Mutating a nanobody at its interface with FliW

We begin with a nanobody of 115 residues, modelled against the edge of several strands and their neighboring loops on the flagellar biosynthesis protein FliW, from an unclassified Helicobacter. Every structure and binding effect here is a computed prediction, and nothing has been measured.

The target sequence is: MIFEIVSPILGFEDIKVLELKKIDDFFVNITTNNGLSWTLVNPFVLRKYSFDIPLYAQILLDMQKDSSIEVYCMVVLQNPLEDSKVNFLAPLIFNMYNKKAIQVVFSSLDYPEFAKFQPLKEFVK

The starting nanobody is: QVQLVESGGGLVQAGGSLRLSCAASGFTFEDNVMYWYRQAPGKEREWVAAIDSDPTYTEYADSVKGRFTISRDNAKNTVYLQMNSLKPEDTAVYYCYVNDDDQYWGQGTQVTVSA

A model of the two together, with the target as the first chain:
Amino acid sequence: MIFEIVSPILGFEDIKVLELKKIDDFFVNITTNNGLSWTLVNPFVLRKYSFDIPLYAQILLDMQKDSSIEVYCMVVLQNPLEDSKVNFLAPLIFNMYNKKAIQVVFSSLDYPEFAKFQPLKEFVK
Amino acid sequence: QVQLVESGGGLVQAGGSLRLSCAASGFTFEDNVMYWYRQAPGKEREWVAAIDSDPTYTEYADSVKGRFTISRDNAKNTVYLQMNSLKPEDTAVYYCYVNDDDQYWGQGTQVTVSA
């Protein structure tokens, strides 16, 4: 499933398209048009996770009232897996209706319960 | 085993058209995103176009948008690239690509656009 990237992801300004593939109920993989790959995790299966999507991101995603969205967080995989680090401050947001995607970056001042490097093992579900 | 076989390349004058084909086998073609890449002499391989498993979703590099059209025929396991208004800078080897558990490339087809 391909998505148009409507804003630069973590400073990679030449990424225009990505492919999303599910791995399992927790993890997904993204690959980009320039061959980069990341593992993402579903944050809603890990913790209570909510945020307000900024207006600029809503506009770039072309969000409608009934848009279907999915949200995933970047993970730095470690060995063992439970030591992997999740970035809850910089989610990727996917509009499943129109196939647009964006990354938003939140301040820890606005979301003090989120951090850039939180181990997977901290979360009970 | 995954195989990707490109065809339809050739020599064409600027402003002309070509249609590339990529015959695919050894994987579930209809479930996969298909891609076209190209590599000009002395340059890195670059992405050209992508088509989703739902063929209504396509994306293009800015350099080809409006001139090239990617399409697919799931009954024939074939992806196409219609190239119109060709320019000398479109001269490259064109590759079909799929990521299906691993990265798979075709052998490529040469497109040469003369001034």

Residues are numbered sequentially along each chain, not by an antibody scheme. In the nanobody's CDR1, Val33 rests against the target's Met1, Ile2 and Glu19, and Tyr35 hydrogen-bonds to Glu19. From CDR2, Asp52 bonds to the backbone of target Ile2, Tyr57 lies against Lys99, and Glu59 against Glu4 and Val17. CDR3 reaches target Lys21 through Asn99. The framework also takes part: Tyr37 bonds to the backbone of target Asn33, Trp47 covers Lys16, Val17 and Asn33, and Asp62 forms a salt bridge with Lys16.

All mutations are in the nanobody. Each variant is compared with the parent, meaning the best design so far, and the starting design is the first parent.

Variant 1. We start in CDR2 with Tyr57→Asp, replacing a ring that lies against the target's Lys99. The calculation strongly disfavors it. No reliable binding pose emerges, so there are no new contacts to read. An acid beside a lysine sounds attractive, but the long hydrocarbon stem of lysine also makes a good partner for a ring, and aspartate probably gives up that packing.

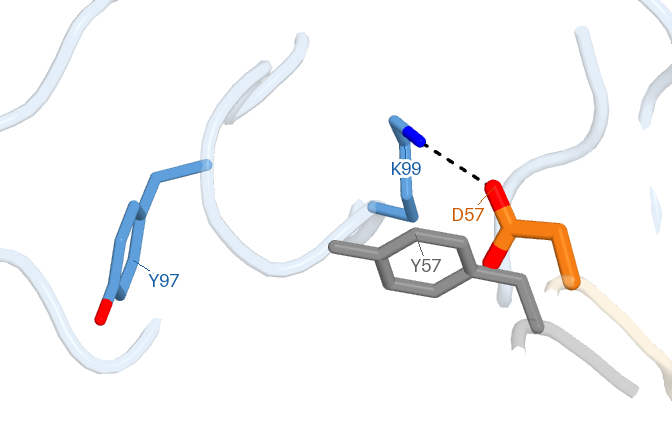
Tyr57→Asp near the target's Tyr97 and Lys99, with the old side chain in gray, the new one in orange and target residues in blue. Throughout, dashed lines are the polar contacts of just the one model drawn; the description keeps to bonds found in a majority of the models.

Variant 2. Glu59→Trp, also in CDR2, replaces an acid that touches the target's Val17 and Glu4, the latter carrying the same negative charge. This mutation is heavily disfavored, and the complex cannot be modelled with confidence. Tryptophan does remove the charge, but its large, rigid ring may not fit the available space.

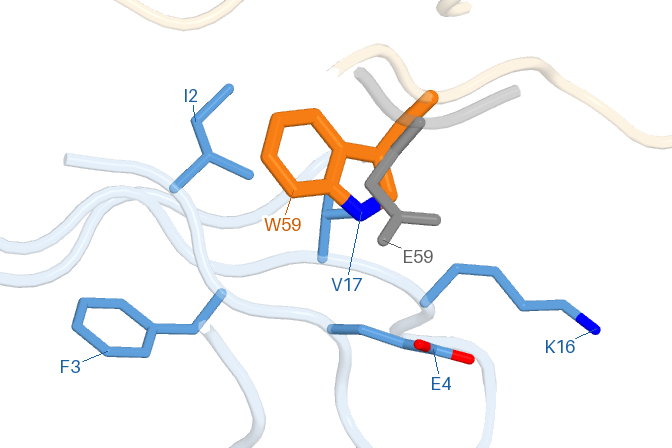
Glu59→Trp, with target residues including Ile2, Glu4 and Val17.

Variant 3. At the same position, Glu59→Asp shortens the side chain that lies beside target Glu4 and Val17. The calculation disfavors it by a wide margin and finds no dependable pose. Aspartate plausibly keeps the repulsion from Glu4 while having less reach for packing and less freedom to turn its charge away.

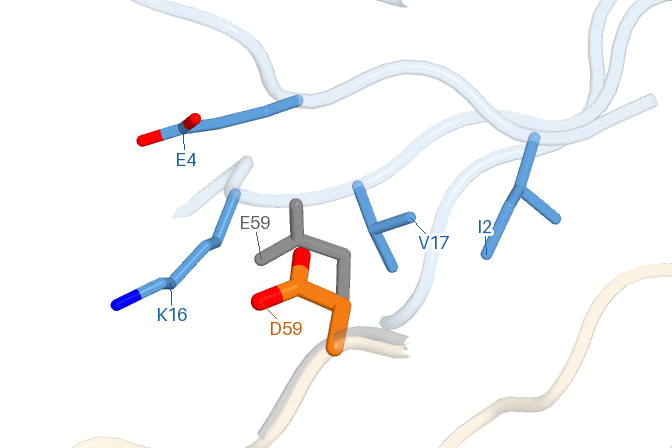
Glu59→Asp laid onto the parent's pose, with the target's Ile2, Glu4, Lys16 and Val17.

Variant 4. Moving to CDR3, Asp101→Gln changes a residue that only grazes the target's Lys21. The calculation is essentially indifferent, and the parent stays. Glutamine makes equally faint contact with Lys21, while the nanobody's Asn32 picks up a hydrogen bond to that lysine with no evident benefit. Position 101 seems too peripheral for this loss of charge to matter.

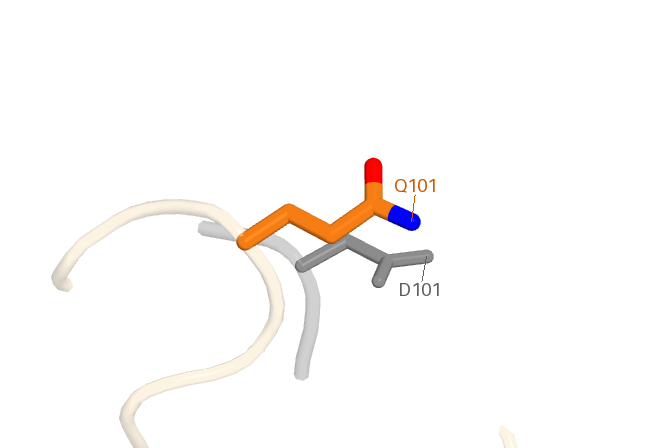
Asp101→Gln, with no target residue close enough to be drawn.

Variant 5. Tyr57→Phe removes the hydroxyl from the ring resting on target Lys99. This is favored by the calculation, and the variant becomes the parent. The phenylalanine keeps the Lys99 contact and also lies against the target's Asn98. A likely reading is that the ring does the useful work, and settles more closely against this loop without a polar tip to accommodate.

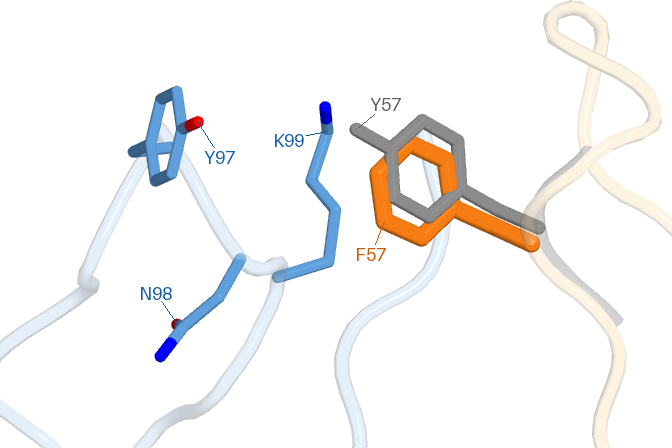
Tyr57→Phe beside the target's Tyr97, Asn98 and Lys99.

Variant 6. Next door in CDR2, Thr58→Leu alters a residue that just brushes the target's Ile2. The result is neutral, so Thr58 is kept. Leucine makes no more contact with Ile2 than threonine does. Extra hydrophobic surface helps when it is buried against a partner, and this side chain is probably poorly placed for that.

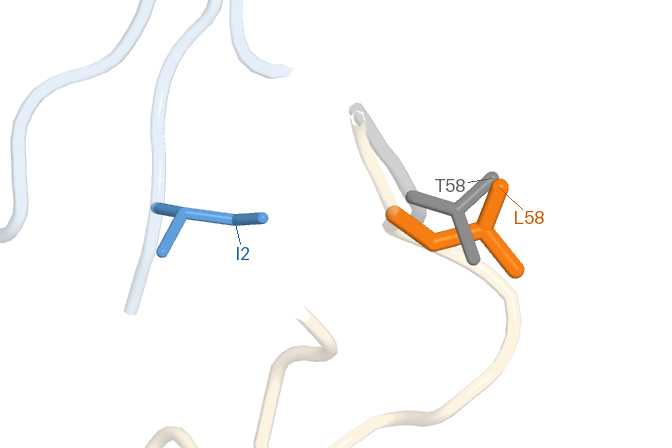
Thr58→Leu with the target's Ile2.

Variant 7. Phe57→Pro replaces the ring now in contact with target Asn98 and Lys99. The variant is sharply disfavored and has no trustworthy pose. Proline offers no broad aromatic face, and it also restricts the backbone and removes an amide hydrogen. Either lost packing or a distorted CDR2 could account for the result.

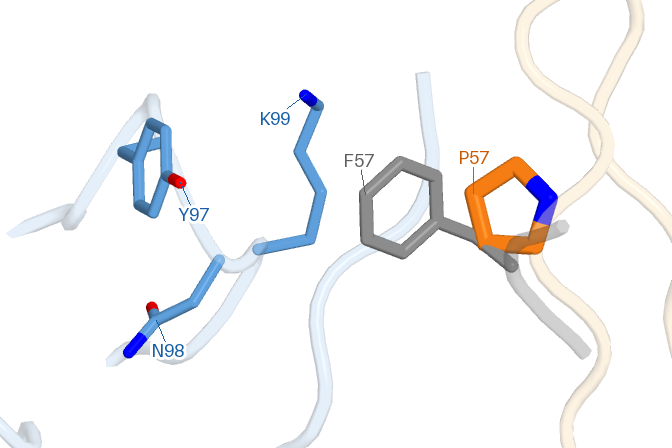
Phe57→Pro near the target's Tyr97, Asn98 and Lys99.

Variant 8. In CDR1, Val33→Arg changes the small branched residue nestled against the target's Met1, Ile2 and Glu19. The calculation strongly disfavors the change, leaving the binding mode unresolved. Arginine could in principle pair with Glu19, but valine appears to fill a snug, partly hydrophobic space, where a long charged side chain would be hard to house.

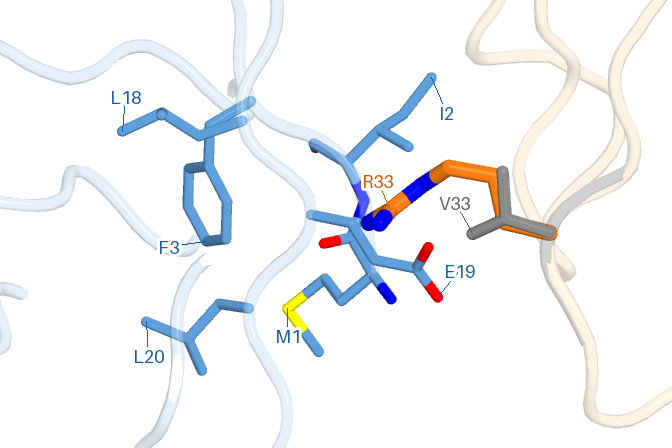
Val33→Arg laid onto the parent's pose, with target residues including Met1, Ile2 and Glu19.

Variant 9. Ala50→Tyr puts a large ring in place of a CDR2 methyl group that makes only glancing contact with target Ile2. It is disfavored by a large margin, with no convincing pose. Light contact need not mean spare room. The alanine probably sits where the two proteins come close, so that a tyrosine would push them apart.

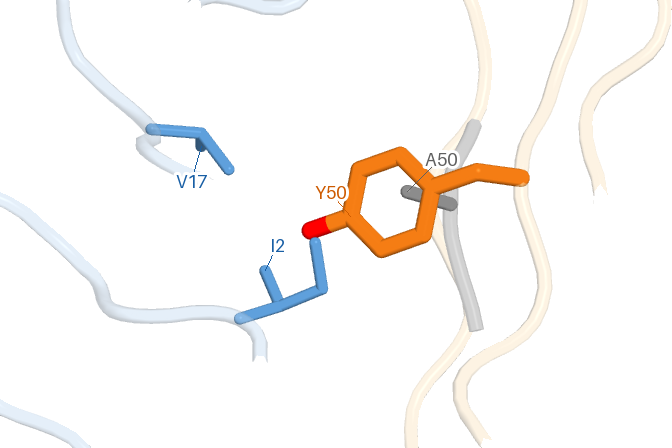
Ala50→Tyr with the target's Ile2 and Val17.

Variant 10. Tyr35→Glu replaces the CDR1 residue that both leans on the target's Glu19 and hydrogen-bonds to it. Again the calculation strongly disfavors the variant and cannot place it reliably. The likely cost is twofold: the ring and its hydrogen-bond donor disappear, and a negative charge arrives beside another.

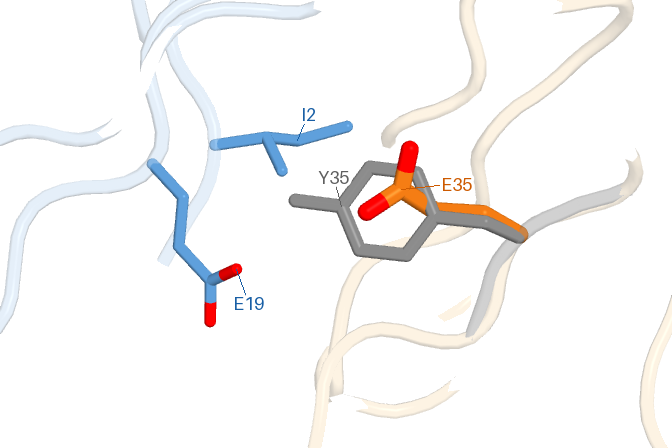
Tyr35→Glu laid onto the parent's pose, with the target's Ile2 and Glu19.

Variant 11. Glu59→Asn puts a neutral amide in place of the acid next to target Glu4 and Val17. The calculation strongly favors it, and we have a new parent, carrying Phe57 and Asn59. Asparagine keeps the Val17 contact, and the like-charge encounter with Glu4 is gone. Elsewhere, the nanobody's Tyr35 gains packing on target Ile2, while its Asp52 loses packing on Met1. Aspartate is nearly the same size as asparagine, which points to charge relief as the cause, although it was tried on an earlier parent. The tryptophan result suggests that the neutral residue must also be compact.

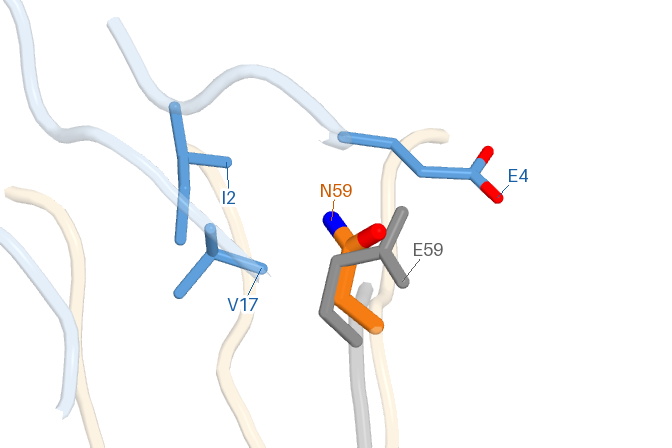
Glu59→Asn with the target's Ile2, Glu4 and Val17.

Variant 12. Phe57→Ala trims the ring lying on target Asn98 and Lys99 down to a methyl group. This is heavily disfavored, and no well-defined complex is predicted. Alanine brings neither the charge of aspartate nor the backbone constraint of proline, so the simplest explanation shared by all three is loss of the aromatic ring.

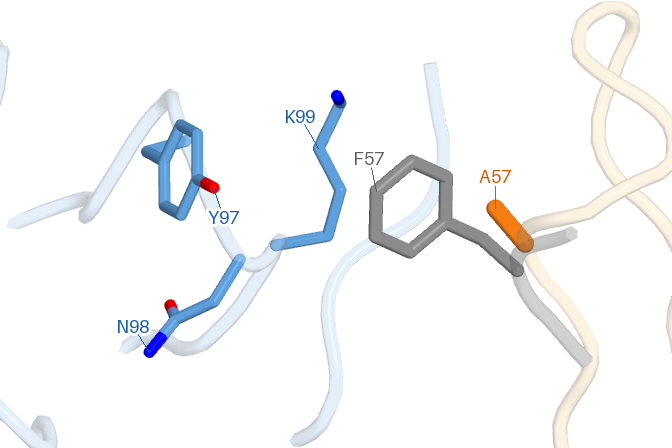
Phe57→Ala near the target's Tyr97, Asn98 and Lys99.

Variant 13. Phe57→Tyr restores the original hydroxyl to the ring against target Asn98 and Lys99, this time with Asn59 present. The calculation strongly disfavors the reversal. Tyrosine still touches Lys99 and forms a hydrogen bond to the backbone of the target's Tyr97, but the Asn98 contact is lost. Satisfying the hydroxyl may draw the ring away from its better packing. The direction agrees with variant 5, though the contacts do not explain why the gap is now larger.

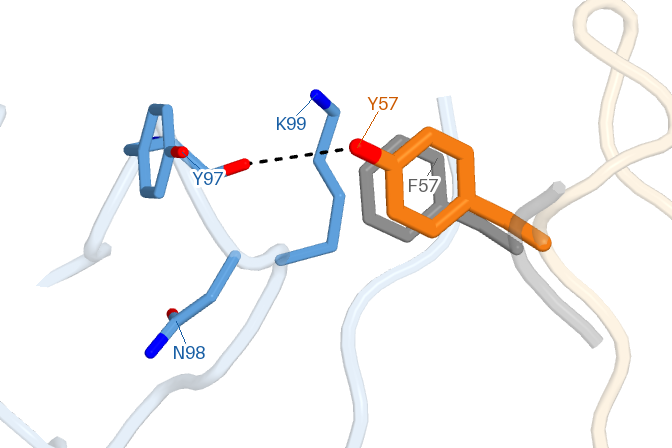
Phe57→Tyr beside the target's Tyr97, Asn98 and Lys99.

Variant 14. Tyr35→Arg replaces a ring that now contacts both Ile2 and Glu19 of the target and hydrogen-bonds to the latter. The mutation is disfavored by the calculation. Yet arginine forms a salt bridge with Glu19 and hydrogen-bonds to target Thr31 and the backbone of Thr32, and the nanobody's Asn32 bonds to Lys21. Against that, the packing on Ile2 disappears, as does the salt bridge from nanobody Asp62 to target Lys16. Polar contacts must repay the cost of shedding water, and these apparently do not make up for the losses.

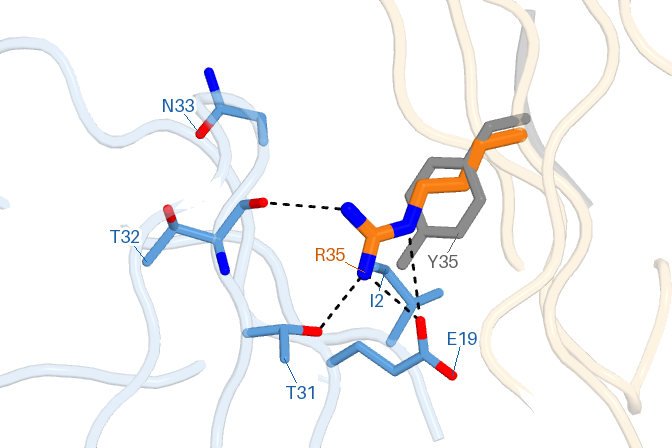
Tyr35→Arg with the target's Ile2, Glu19, Thr31, Thr32 and Asn33.

Variant 15. In CDR3, Asn99→Tyr changes the nanobody residue that makes a backbone hydrogen bond with the target's Lys21. The calculation disfavors this one too. The bond survives and the new ring adds packing against Lys21, so the contacts do not account for the result. A cost in the shape of the loop is one possibility.

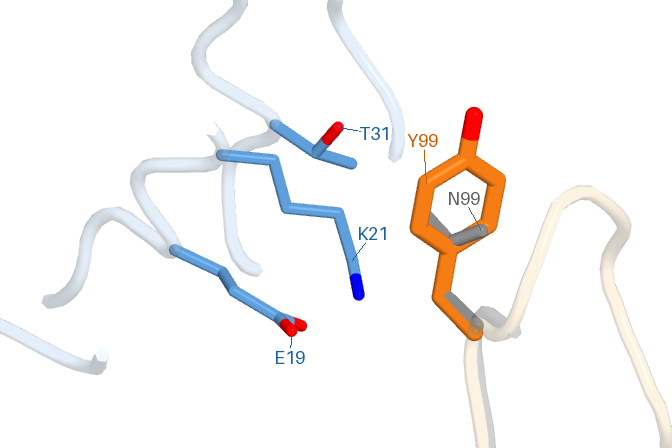
Asn99→Tyr with the target's Glu19, Lys21 and Thr31.

Variant 16. Ser53→Glu lengthens and charges a CDR2 residue that has no consistent contact with the target. The variant is favored and takes over as parent, keeping Phe57 and Asn59. Glu53 hydrogen-bonds to the backbone of the target's Met1, and the neighboring Asp52 gains a salt bridge with target Lys99. The longer side chain probably anchors this part of the loop without sacrificing an existing contact, and may help position Asp52.

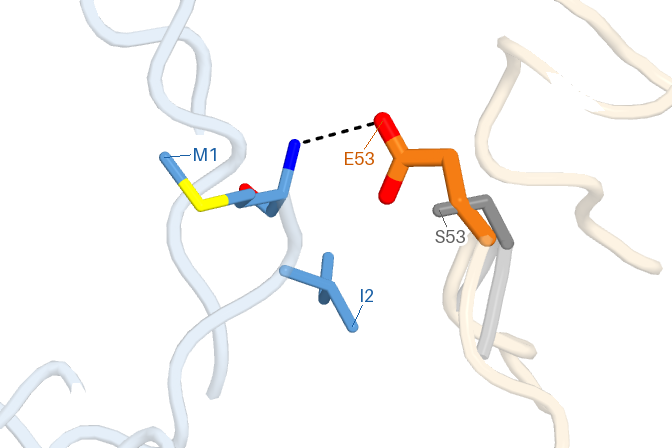
Ser53→Glu with the target's Met1 and Ile2.

Variant 17. Tyr35→Thr puts a short hydroxyl-bearing side chain in place of the ring that engages target Ile2 and Glu19. It is strongly disfavored by the calculation. Threonine makes no lasting contact with the target, and the nanobody's Trp47 loses its packing on Lys16. A hydrogen bond from nanobody Asn32 to Lys21 and packing of Glu53 on Met1 appear, but do not compensate. Taken with glutamate and arginine, this suggests that tyrosine suits the site by combining reach, a packing surface and a hydrogen-bond donor.

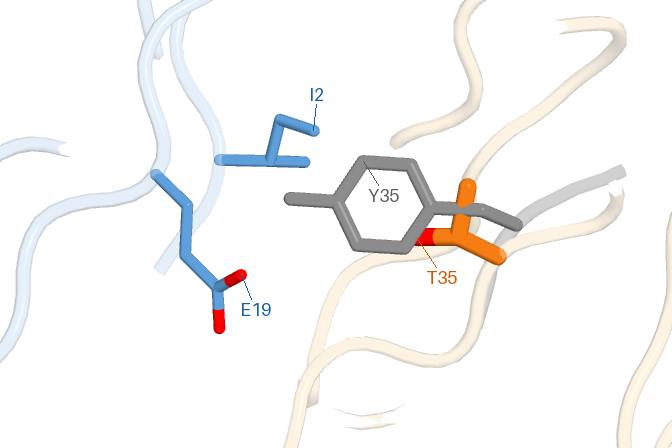
Tyr35→Thr with the target's Ile2 and Glu19.

The best design overall is variant 16, which carries Ser53→Glu, Tyr57→Phe and Glu59→Asn. The calculation strongly favors it over the start and models its interface with confidence.

Its sequence is: QVQLVESGGGLVQAGGSLRLSCAASGFTFEDNVMYWYRQAPGKEREWVAAIDEDPTFTNYADSVKGRFTISRDNAKNTVYLQMNSLKPEDTAVYYCYVNDDDQYWGQGTQVTVSA

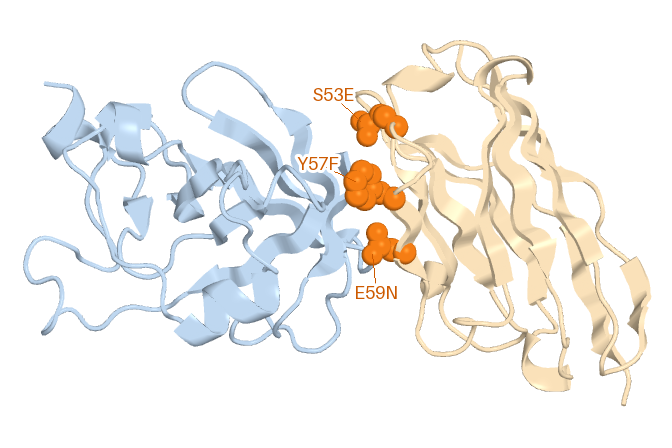
The whole final complex, with the target in pale blue, the nanobody in pale orange and the side chains that differ from the start as orange spheres.

So what does FliW want from a binder? Around the target's Met1, Ile2 and Glu19, the predictions favor compact residues at nanobody positions 33 and 50, here valine and alanine, with Tyr35 supplying both packing and a hydrogen bond. Against target Asn98 and Lys99, they favor phenylalanine at position 57. Beside target Glu4 and Val17, they favor a small neutral side chain at 59, with asparagine giving the largest predicted gain. Acids suit positions 52 and 53, which meet the backbone at the start of the target chain and, through Asp52, its Lys99.

The nanobody's Tyr37, Trp47 and Asp62 complete the modelled interface around target Lys16, Val17 and Asn33, although none is tested by mutation. Asn99 is preferred to tyrosine beside target Lys21, while positions 58 and 101 are indifferent to the changes tried.

The predictions argue against acids facing the target's Glu4 or Glu19, against bulk at positions 33, 50 and 59, and against removing the rings at 35 and 57. They also caution against trading away close packing for an extra hydrogen bond or salt bridge.